Designing a minibinder for a RimI-like acetylase

The target is a ribosomal protein S18 acetylase RimI-like enzyme from Dinghuibacter, possibly a single domain of it.

Target sequence: MTTIRDAVIEDIPLIRRLAQDIWPATYSELLSPEQLQYMLELFYSPTALDTQMREGHRFLILEEDHVPQGFADFSEIDPPGTIKLHKLYVLPTGQGKGWGRQLLGQVIRLSEALEAHAIQLQVKRDNKARHFYEKMGFRVLHELDLEIGNGYYMRDYIMQYDLSTPTDGSA

Starting binder: SLAEIREQLEYLFFFFLSSPDQEAALKAIRSYLEQVLRQYRGAGPEDREEAKELVAAFLDFLSAYVKEREEKKKQ

Predicted starting complex, target first:
Amino acid sequence: MTTIRDAVIEDIPLIRRLAQDIWPATYSELLSPEQLQYMLELFYSPTALDTQMREGHRFLILEEDHVPQGFADFSEIDPPGTIKLHKLYVLPTGQGKGWGRQLLGQVIRLSEALEAHAIQLQVKRDNKARHFYEKMGFRVLHELDLEIGNGYYMRDYIMQYDLSTPTDGSA
Amino acid sequence: SLAEIREQLEYLFFFFLSSPDQEAALKAIRSYLEQVLRQYRGAGPEDREEAKELVAAFLDFLSAYVKEREEKKKQ
């Protein structure tokens, strides 16, 4: 039985364990176990996650038979009515089980309940995840070319899922 | 905010990992982040100090990564 719930502060150790279990499938060819642990402490420290939650990030945890299998992280951003999807991660054993689709579907439902107009995300242009988001109804909104110096550019897409249009707020 | 800086570092990390010349990418990233820190005001001096420490830890990580790759090439 699959369920998705809002995380609370007490779930921070669980979110960190999920990240620790998910990242080796992606990064073990590029990073040593020690480097992976350093990344966890740099980006997913208890303090970092606490700060994100206090700044308005909502975390969702997907559970299969009460066992955590993935998480998502989203927040309201400026301009008002826009949601940003910051993180969407599922355990590699979830490939073919639709857990990523279910997590994103819940973000969409919660964004609709917040009366948001759009959900946005940023993804590297050559990242295969782009195709997953396109299948879910996201479109490329625009290209982001950030010059970082010496002829180097960070080249990403900003992708958007449109949640407009309720007929009006009184319907 | 510190959350926004941390997220930018994650994007730069993915860029770095996919770069064909990681040593050159690291130089560019270092210069870019030094400019970001010069413009960062945060909520006050403590917040600015946390941002500096975060960026320094990130750059140290990338530097160590490049060094380890060079040592593997010698083997």

The 75-residue binder starts with three helices against the target. Helix 1 makes most of the contacts, reaching from target Phe43 across Lys84 and His86 to Met154. Helix 2 lies against target Leu146, Ile148 and Tyr152, while helix 3 covers the stretch from target Leu30 to Phe43. Every structure and binding effect here is predicted by computation, not measured. Each round makes replacements in the baseline, the best design so far.

Round 1. Is binder Tyr32 to Trp something I'd regret ordering? Result: Not really; predicted binding is about unchanged. Both rings rest against target Leu146 and Ile148 from helix 2, so the larger one finds no new partner. The baseline keeps Tyr32.

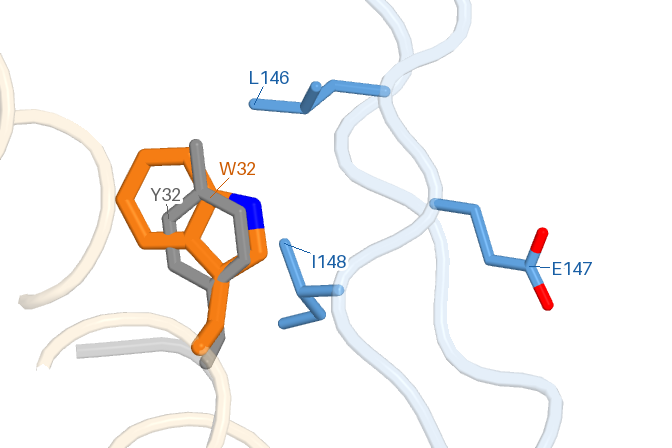
Tyr32 to Trp near target Leu146 and Ile148, with the old side chain gray, the new one orange and target residues blue. Throughout, dashed lines are the polar contacts of just the one model drawn; only those that persist from model to model count as bonds in the text.

Round 2. Should I expect binder Tyr65 to Arg to boost binding? Result: No, a decline is predicted. Arginine preserves the hydrogen bond from helix 3 to the backbone of target Leu30 but gives up the contact with Leu31. The ring's nonpolar face therefore seems to matter, and Tyr65 stays.

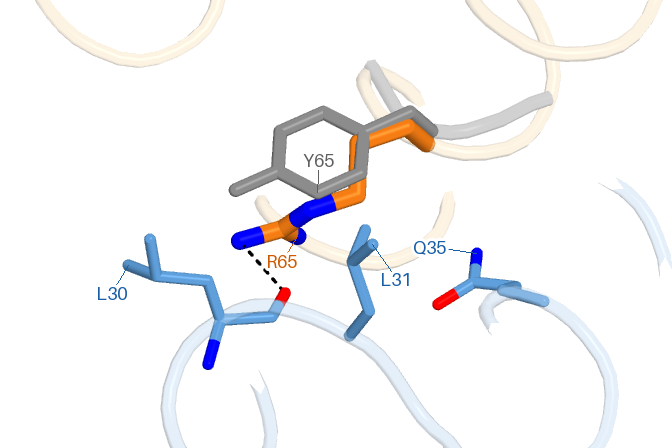
Tyr65 to Arg beside target Leu30, Leu31 and Gln35.

Round 3. True or false: with binder Tyr11 to Glu and Glu68 to Tyr, binding is weaker than the baseline's. Result: True, as modelled. Tyr11 in helix 1 lies against target Gln122 and Met154, whereas glutamate loses both and brings a negative charge near target Asp156. In helix 3, Tyr68 forfeits the hydrogen bond to target Gln35. Either loss could be responsible, and neither replacement is kept.

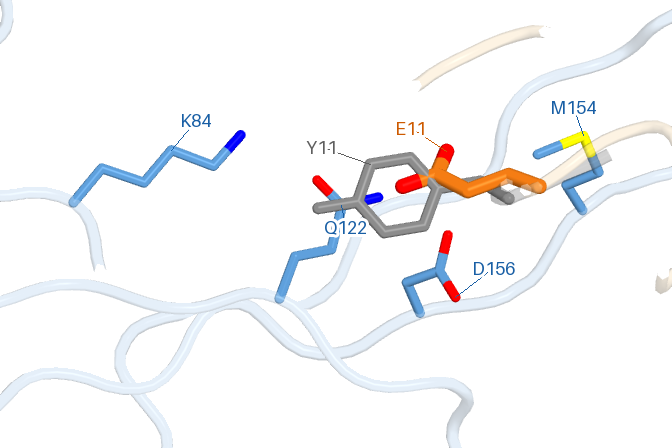
Tyr11 to Glu near target Gln122, Met154 and Asp156.

Round 4. Would I regret ordering binder Leu9 to Phe? Result: Probably; predicted binding gets worse. Either side chain meets target Phe43, but binder Arg6, a turn away on helix 1, loses its own contact with that ring. The extra bulk may crowd this spot, and Leu9 remains.

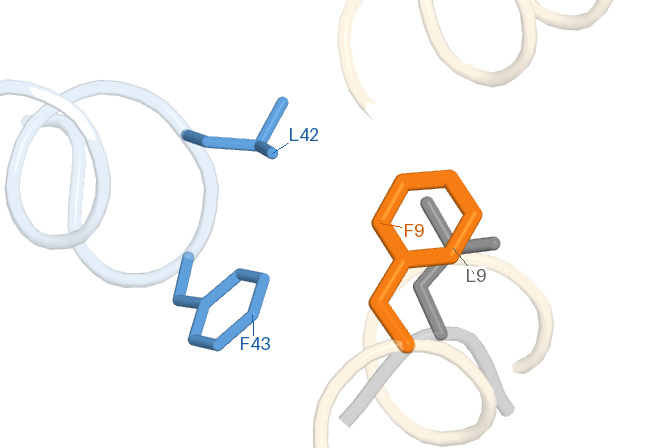
Leu9 to Phe beside target Leu42 and Phe43.

Round 5. Should I expect a boost from binder Tyr11 to Ile with Phe13 to Tyr? Result: No, expect a steep decline in modelled binding. The binder can no longer be placed reliably, so its new contacts are unknown. Phe13 normally sits against target Leu31 and Met39, where a hydroxyl might be unwelcome, but losing the Tyr11 ring could also contribute. Both replacements are dropped.

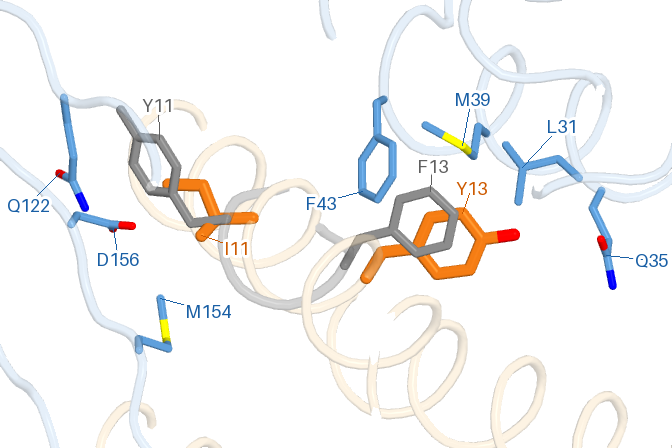
Tyr11 to Ile and Phe13 to Tyr, with target Leu31, Met39, Gln122 and Met154.

Round 6. True or false: binder Arg6 to Tyr with Ala57 to Met binds less tightly than the baseline. Result: False; it is predicted to bind more tightly. Tyr6 trades arginine's contact with target Phe43 and hydrogen bond to the Leu42 backbone for a place against Ala48 and Thr51. Binder Ser1 and Ala3 gain hydrogen bonds to target Glu55, while Met57 in helix 3 retains the backbone hydrogen bond to target Tyr38. A better-seated N-terminus may explain the gain, though neither replacement is tested alone. Both enter the baseline.

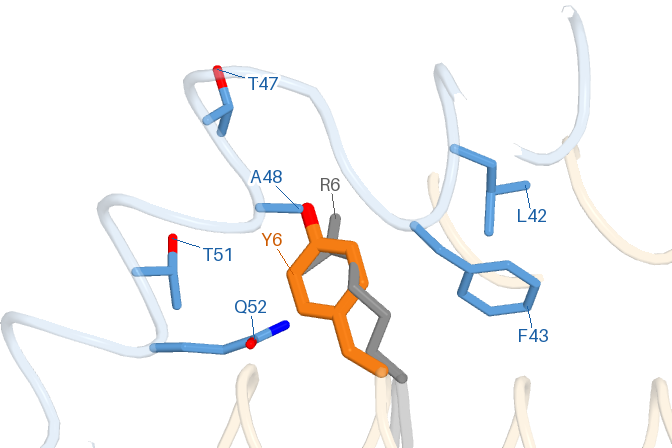
Arg6 to Tyr near target Phe43, Ala48 and Thr51.

Round 7. Is binder Phe58 to Tyr an order I'd regret? Result: Not really; computed binding is much the same. This helix 3 ring keeps target Phe43 but loses Met39. Binder Glu50 picks up target Thr47 and Thr51, while Phe15, Leu17 and Tyr32 each lose a partner, so the changes may cancel. The baseline stands.

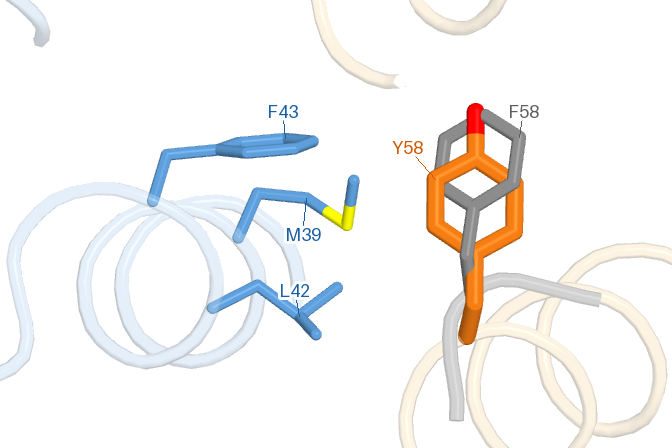
Phe58 to Tyr beside target Met39, Leu42 and Phe43.

Round 8. Should binder Ser31 to Gln with Phe58 to Leu boost binding? Result: Yes, a boost is predicted. Ser31 in helix 2 has no consistent partner, but the longer glutamine hydrogen-bonds to target Asn150. Leu58 exchanges target Met39 and Phe43 for Leu42, binder Met57 also reaches Leu42, and binder Phe61 gains target Leu31. The smaller side chain may let helix 3 settle, although the credit cannot be divided. Both replacements are carried forward.

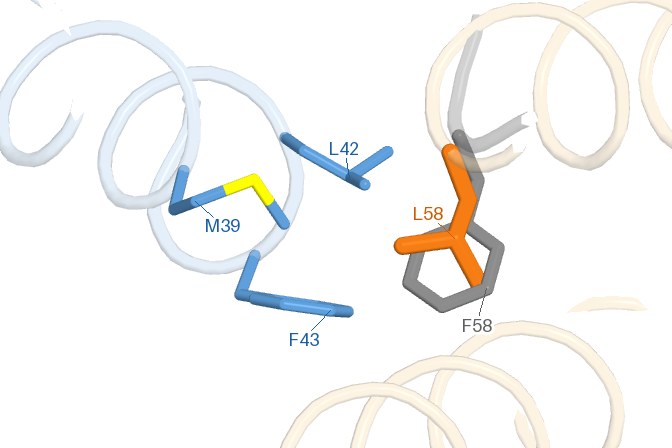
Phe58 to Leu among target Met39, Leu42 and Phe43.

Round 9. True or false: the binder Glu10 to Ile variant binds less tightly than the baseline. Result: False; predicted binding is roughly equal. Isoleucine keeps the helix 1 contact with target Phe43 and adds Trp23. That extra nonpolar contact brings no clear benefit, so Glu10 stays.

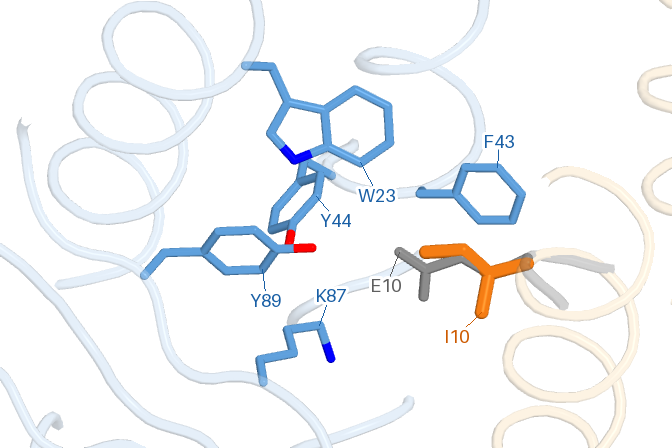
Glu10 to Ile near target Trp23, Phe43 and Lys87.

Round 10. Would I regret ordering binder Tyr11 to Trp with Ala28 to Tyr? Result: Not really; modelled binding hardly moves. Trp11 leaves target Gln122, keeps Met154, reaches Leu144 and Leu146, and hydrogen-bonds to Asp156. In helix 2, Ala28 nestles against target Ile148, Gly149 and Tyr152, whereas tyrosine holds only Ile148. One site's gain may offset the other's loss, and neither replacement is adopted.

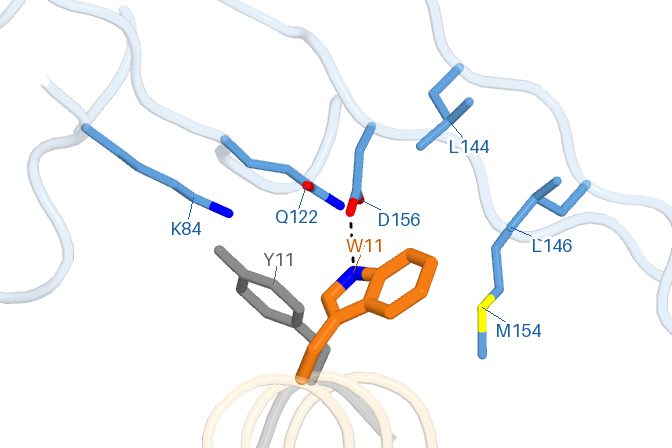
Tyr11 to Trp with target Leu144, Leu146, Met154 and Asp156.

Round 11. Should I expect binder Tyr6 to Ser with Tyr11 to Leu to boost binding? Result: No, a large decline is predicted. Serine loses target Ala48 and Thr51, only grazing Phe43 and Gln52, and leucine retains just Met154. Binder Leu2 and Ala3 lose contacts with target Glu55, and Leu9 parts from target Phe43. This suggests that the start of helix 1 loosens, though both replacements may contribute. The tyrosines remain.

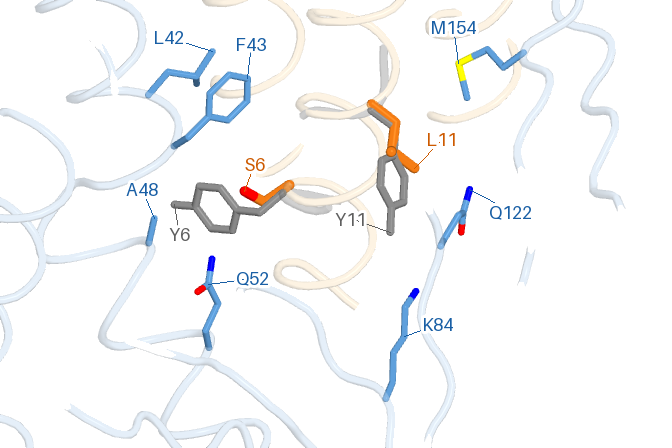
Tyr6 to Ser and Tyr11 to Leu, with target Phe43, Ala48, Gln122 and Met154.

Round 12. True or false: binder Tyr11 to Asn with Tyr32 to Phe weakens binding. Result: False; the prediction is about level. Asn11 holds target Met154 without Gln122, and Phe32 still meets target Leu146 and Ile148. Neither the ring at 11 nor the hydroxyl at 32 appears essential. The baseline is unchanged.

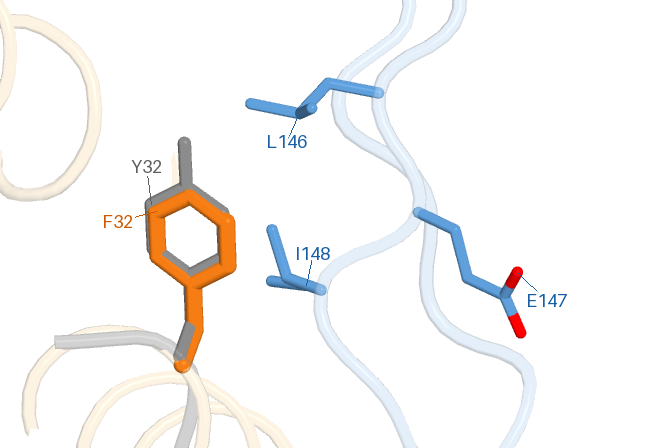
Tyr32 to Phe beside target Leu146 and Ile148.

Round 13. Is binder Phe14 to Gln something I'd regret ordering? Result: No, it improves predicted binding. Phe14 in helix 1 rests against target Trp23 and Tyr27, while glutamine merely brushes Tyr27. Binder Phe13 now reaches Tyr27, and Leu58 loses target Leu42. Removing one ring may let its neighbor fit better, but the contacts do not fully explain the gain. Gln14 joins the baseline.

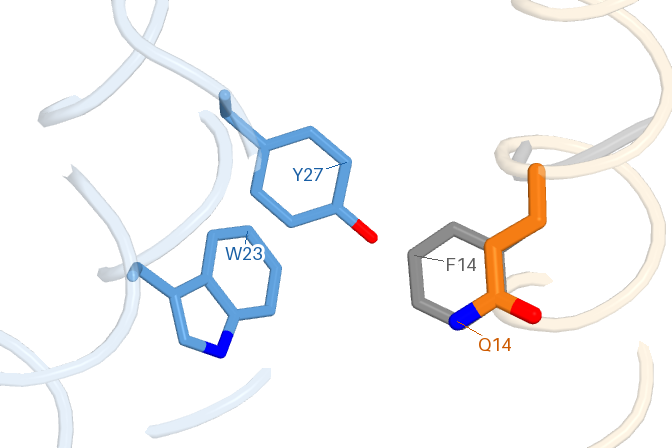
Phe14 to Gln beside target Trp23 and Tyr27.

Round 14. Should I expect binder Phe15 to Gln to boost binding? Result: No, computed binding falls sharply. Phe15 fills a largely nonpolar patch of target Ile148, Tyr152 and Met154. Glutamine keeps only Met154 and adds Lys124, while binder Phe13 loses target Trp23 and Tyr27. A new hydrogen bond from binder Tyr11 to target Asp156 does not compensate. Phe15 looks like an anchor for helix 1 and is retained.

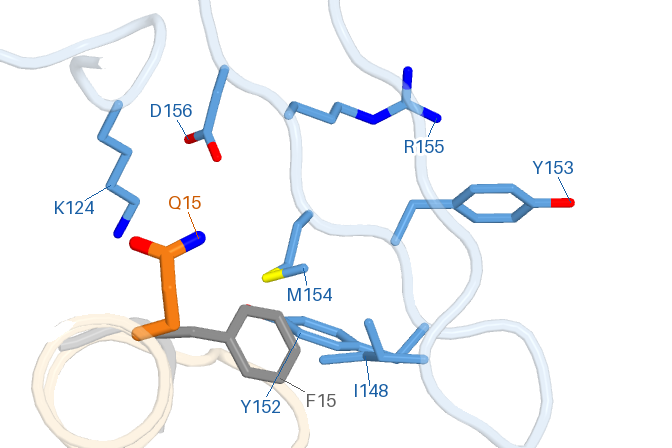
Phe15 to Gln with target Lys124, Ile148, Tyr152 and Met154.

Round 15. True or false: binder Tyr11 to Gln with Glu68 to Gln binds less tightly than the baseline. Result: False; predicted binding is similar. Gln11 keeps target Met154 but not Gln122, and Gln68 preserves the hydrogen bond to target Gln35, which apparently needs no charge. Binder Gln14 gains a hydrogen bond to target Tyr27 as Ser18 loses one to target Lys124. Neither replacement is kept.

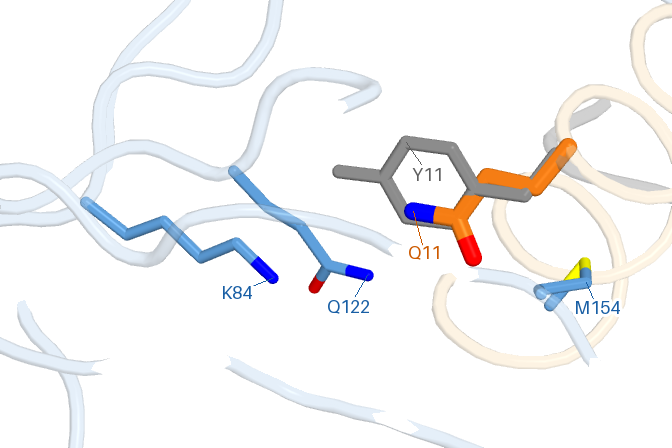
Tyr11 to Gln near target Lys84, Gln122 and Met154.

The best design overall comes from round 13 and carries Arg6 to Tyr, Phe14 to Gln, Ser31 to Gln, Ala57 to Met and Phe58 to Leu. It is predicted to bind far better than the start, with a confidently modelled interface, although Gln31 and Leu58 no longer show steady contacts.

Final binder: SLAEIYEQLEYLFQFFLSSPDQEAALKAIRQYLEQVLRQYRGAGPEDREEAKELVAMLLDFLSAYVKEREEKKKQ

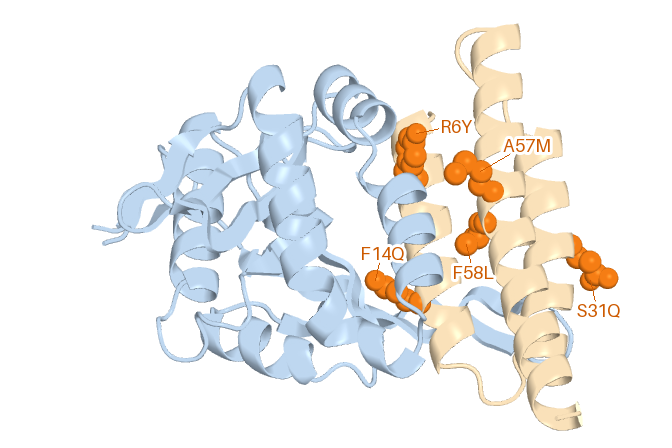
The final complex, with the target pale blue, the binder pale orange and side chains that differ from the start as orange spheres.

What does this target want from a binder? The predictions favor a nonpolar ring at binder position 15 for target Ile148, Tyr152 and Met154, and Tyr65 for target Leu30 and Leu31. They favor Leu over Phe at 9 and Gln over Phe at 14, so more aromatic bulk is not always better. Tyr6 against target Ala48 and Thr51, Met57, Gln31 and Leu58 are favored too, on evidence from paired replacements. Binder Phe13 and Phe61 cover the surface around target Met39, and Glu7 pairs with target Lys84 and His86, though none is varied alone.

The predictions allow Tyr, Phe or Trp at binder position 32, Glu or Ile at 10, and Glu or Gln at 68. Position 11 accepts Trp, Asn or Gln in the pairs tried. They argue against Gln15, Arg65 and Phe9 and, less certainly, against Ser6, Tyr13, Tyr68, Ile or Leu at 11, and a negative charge near target Asp156.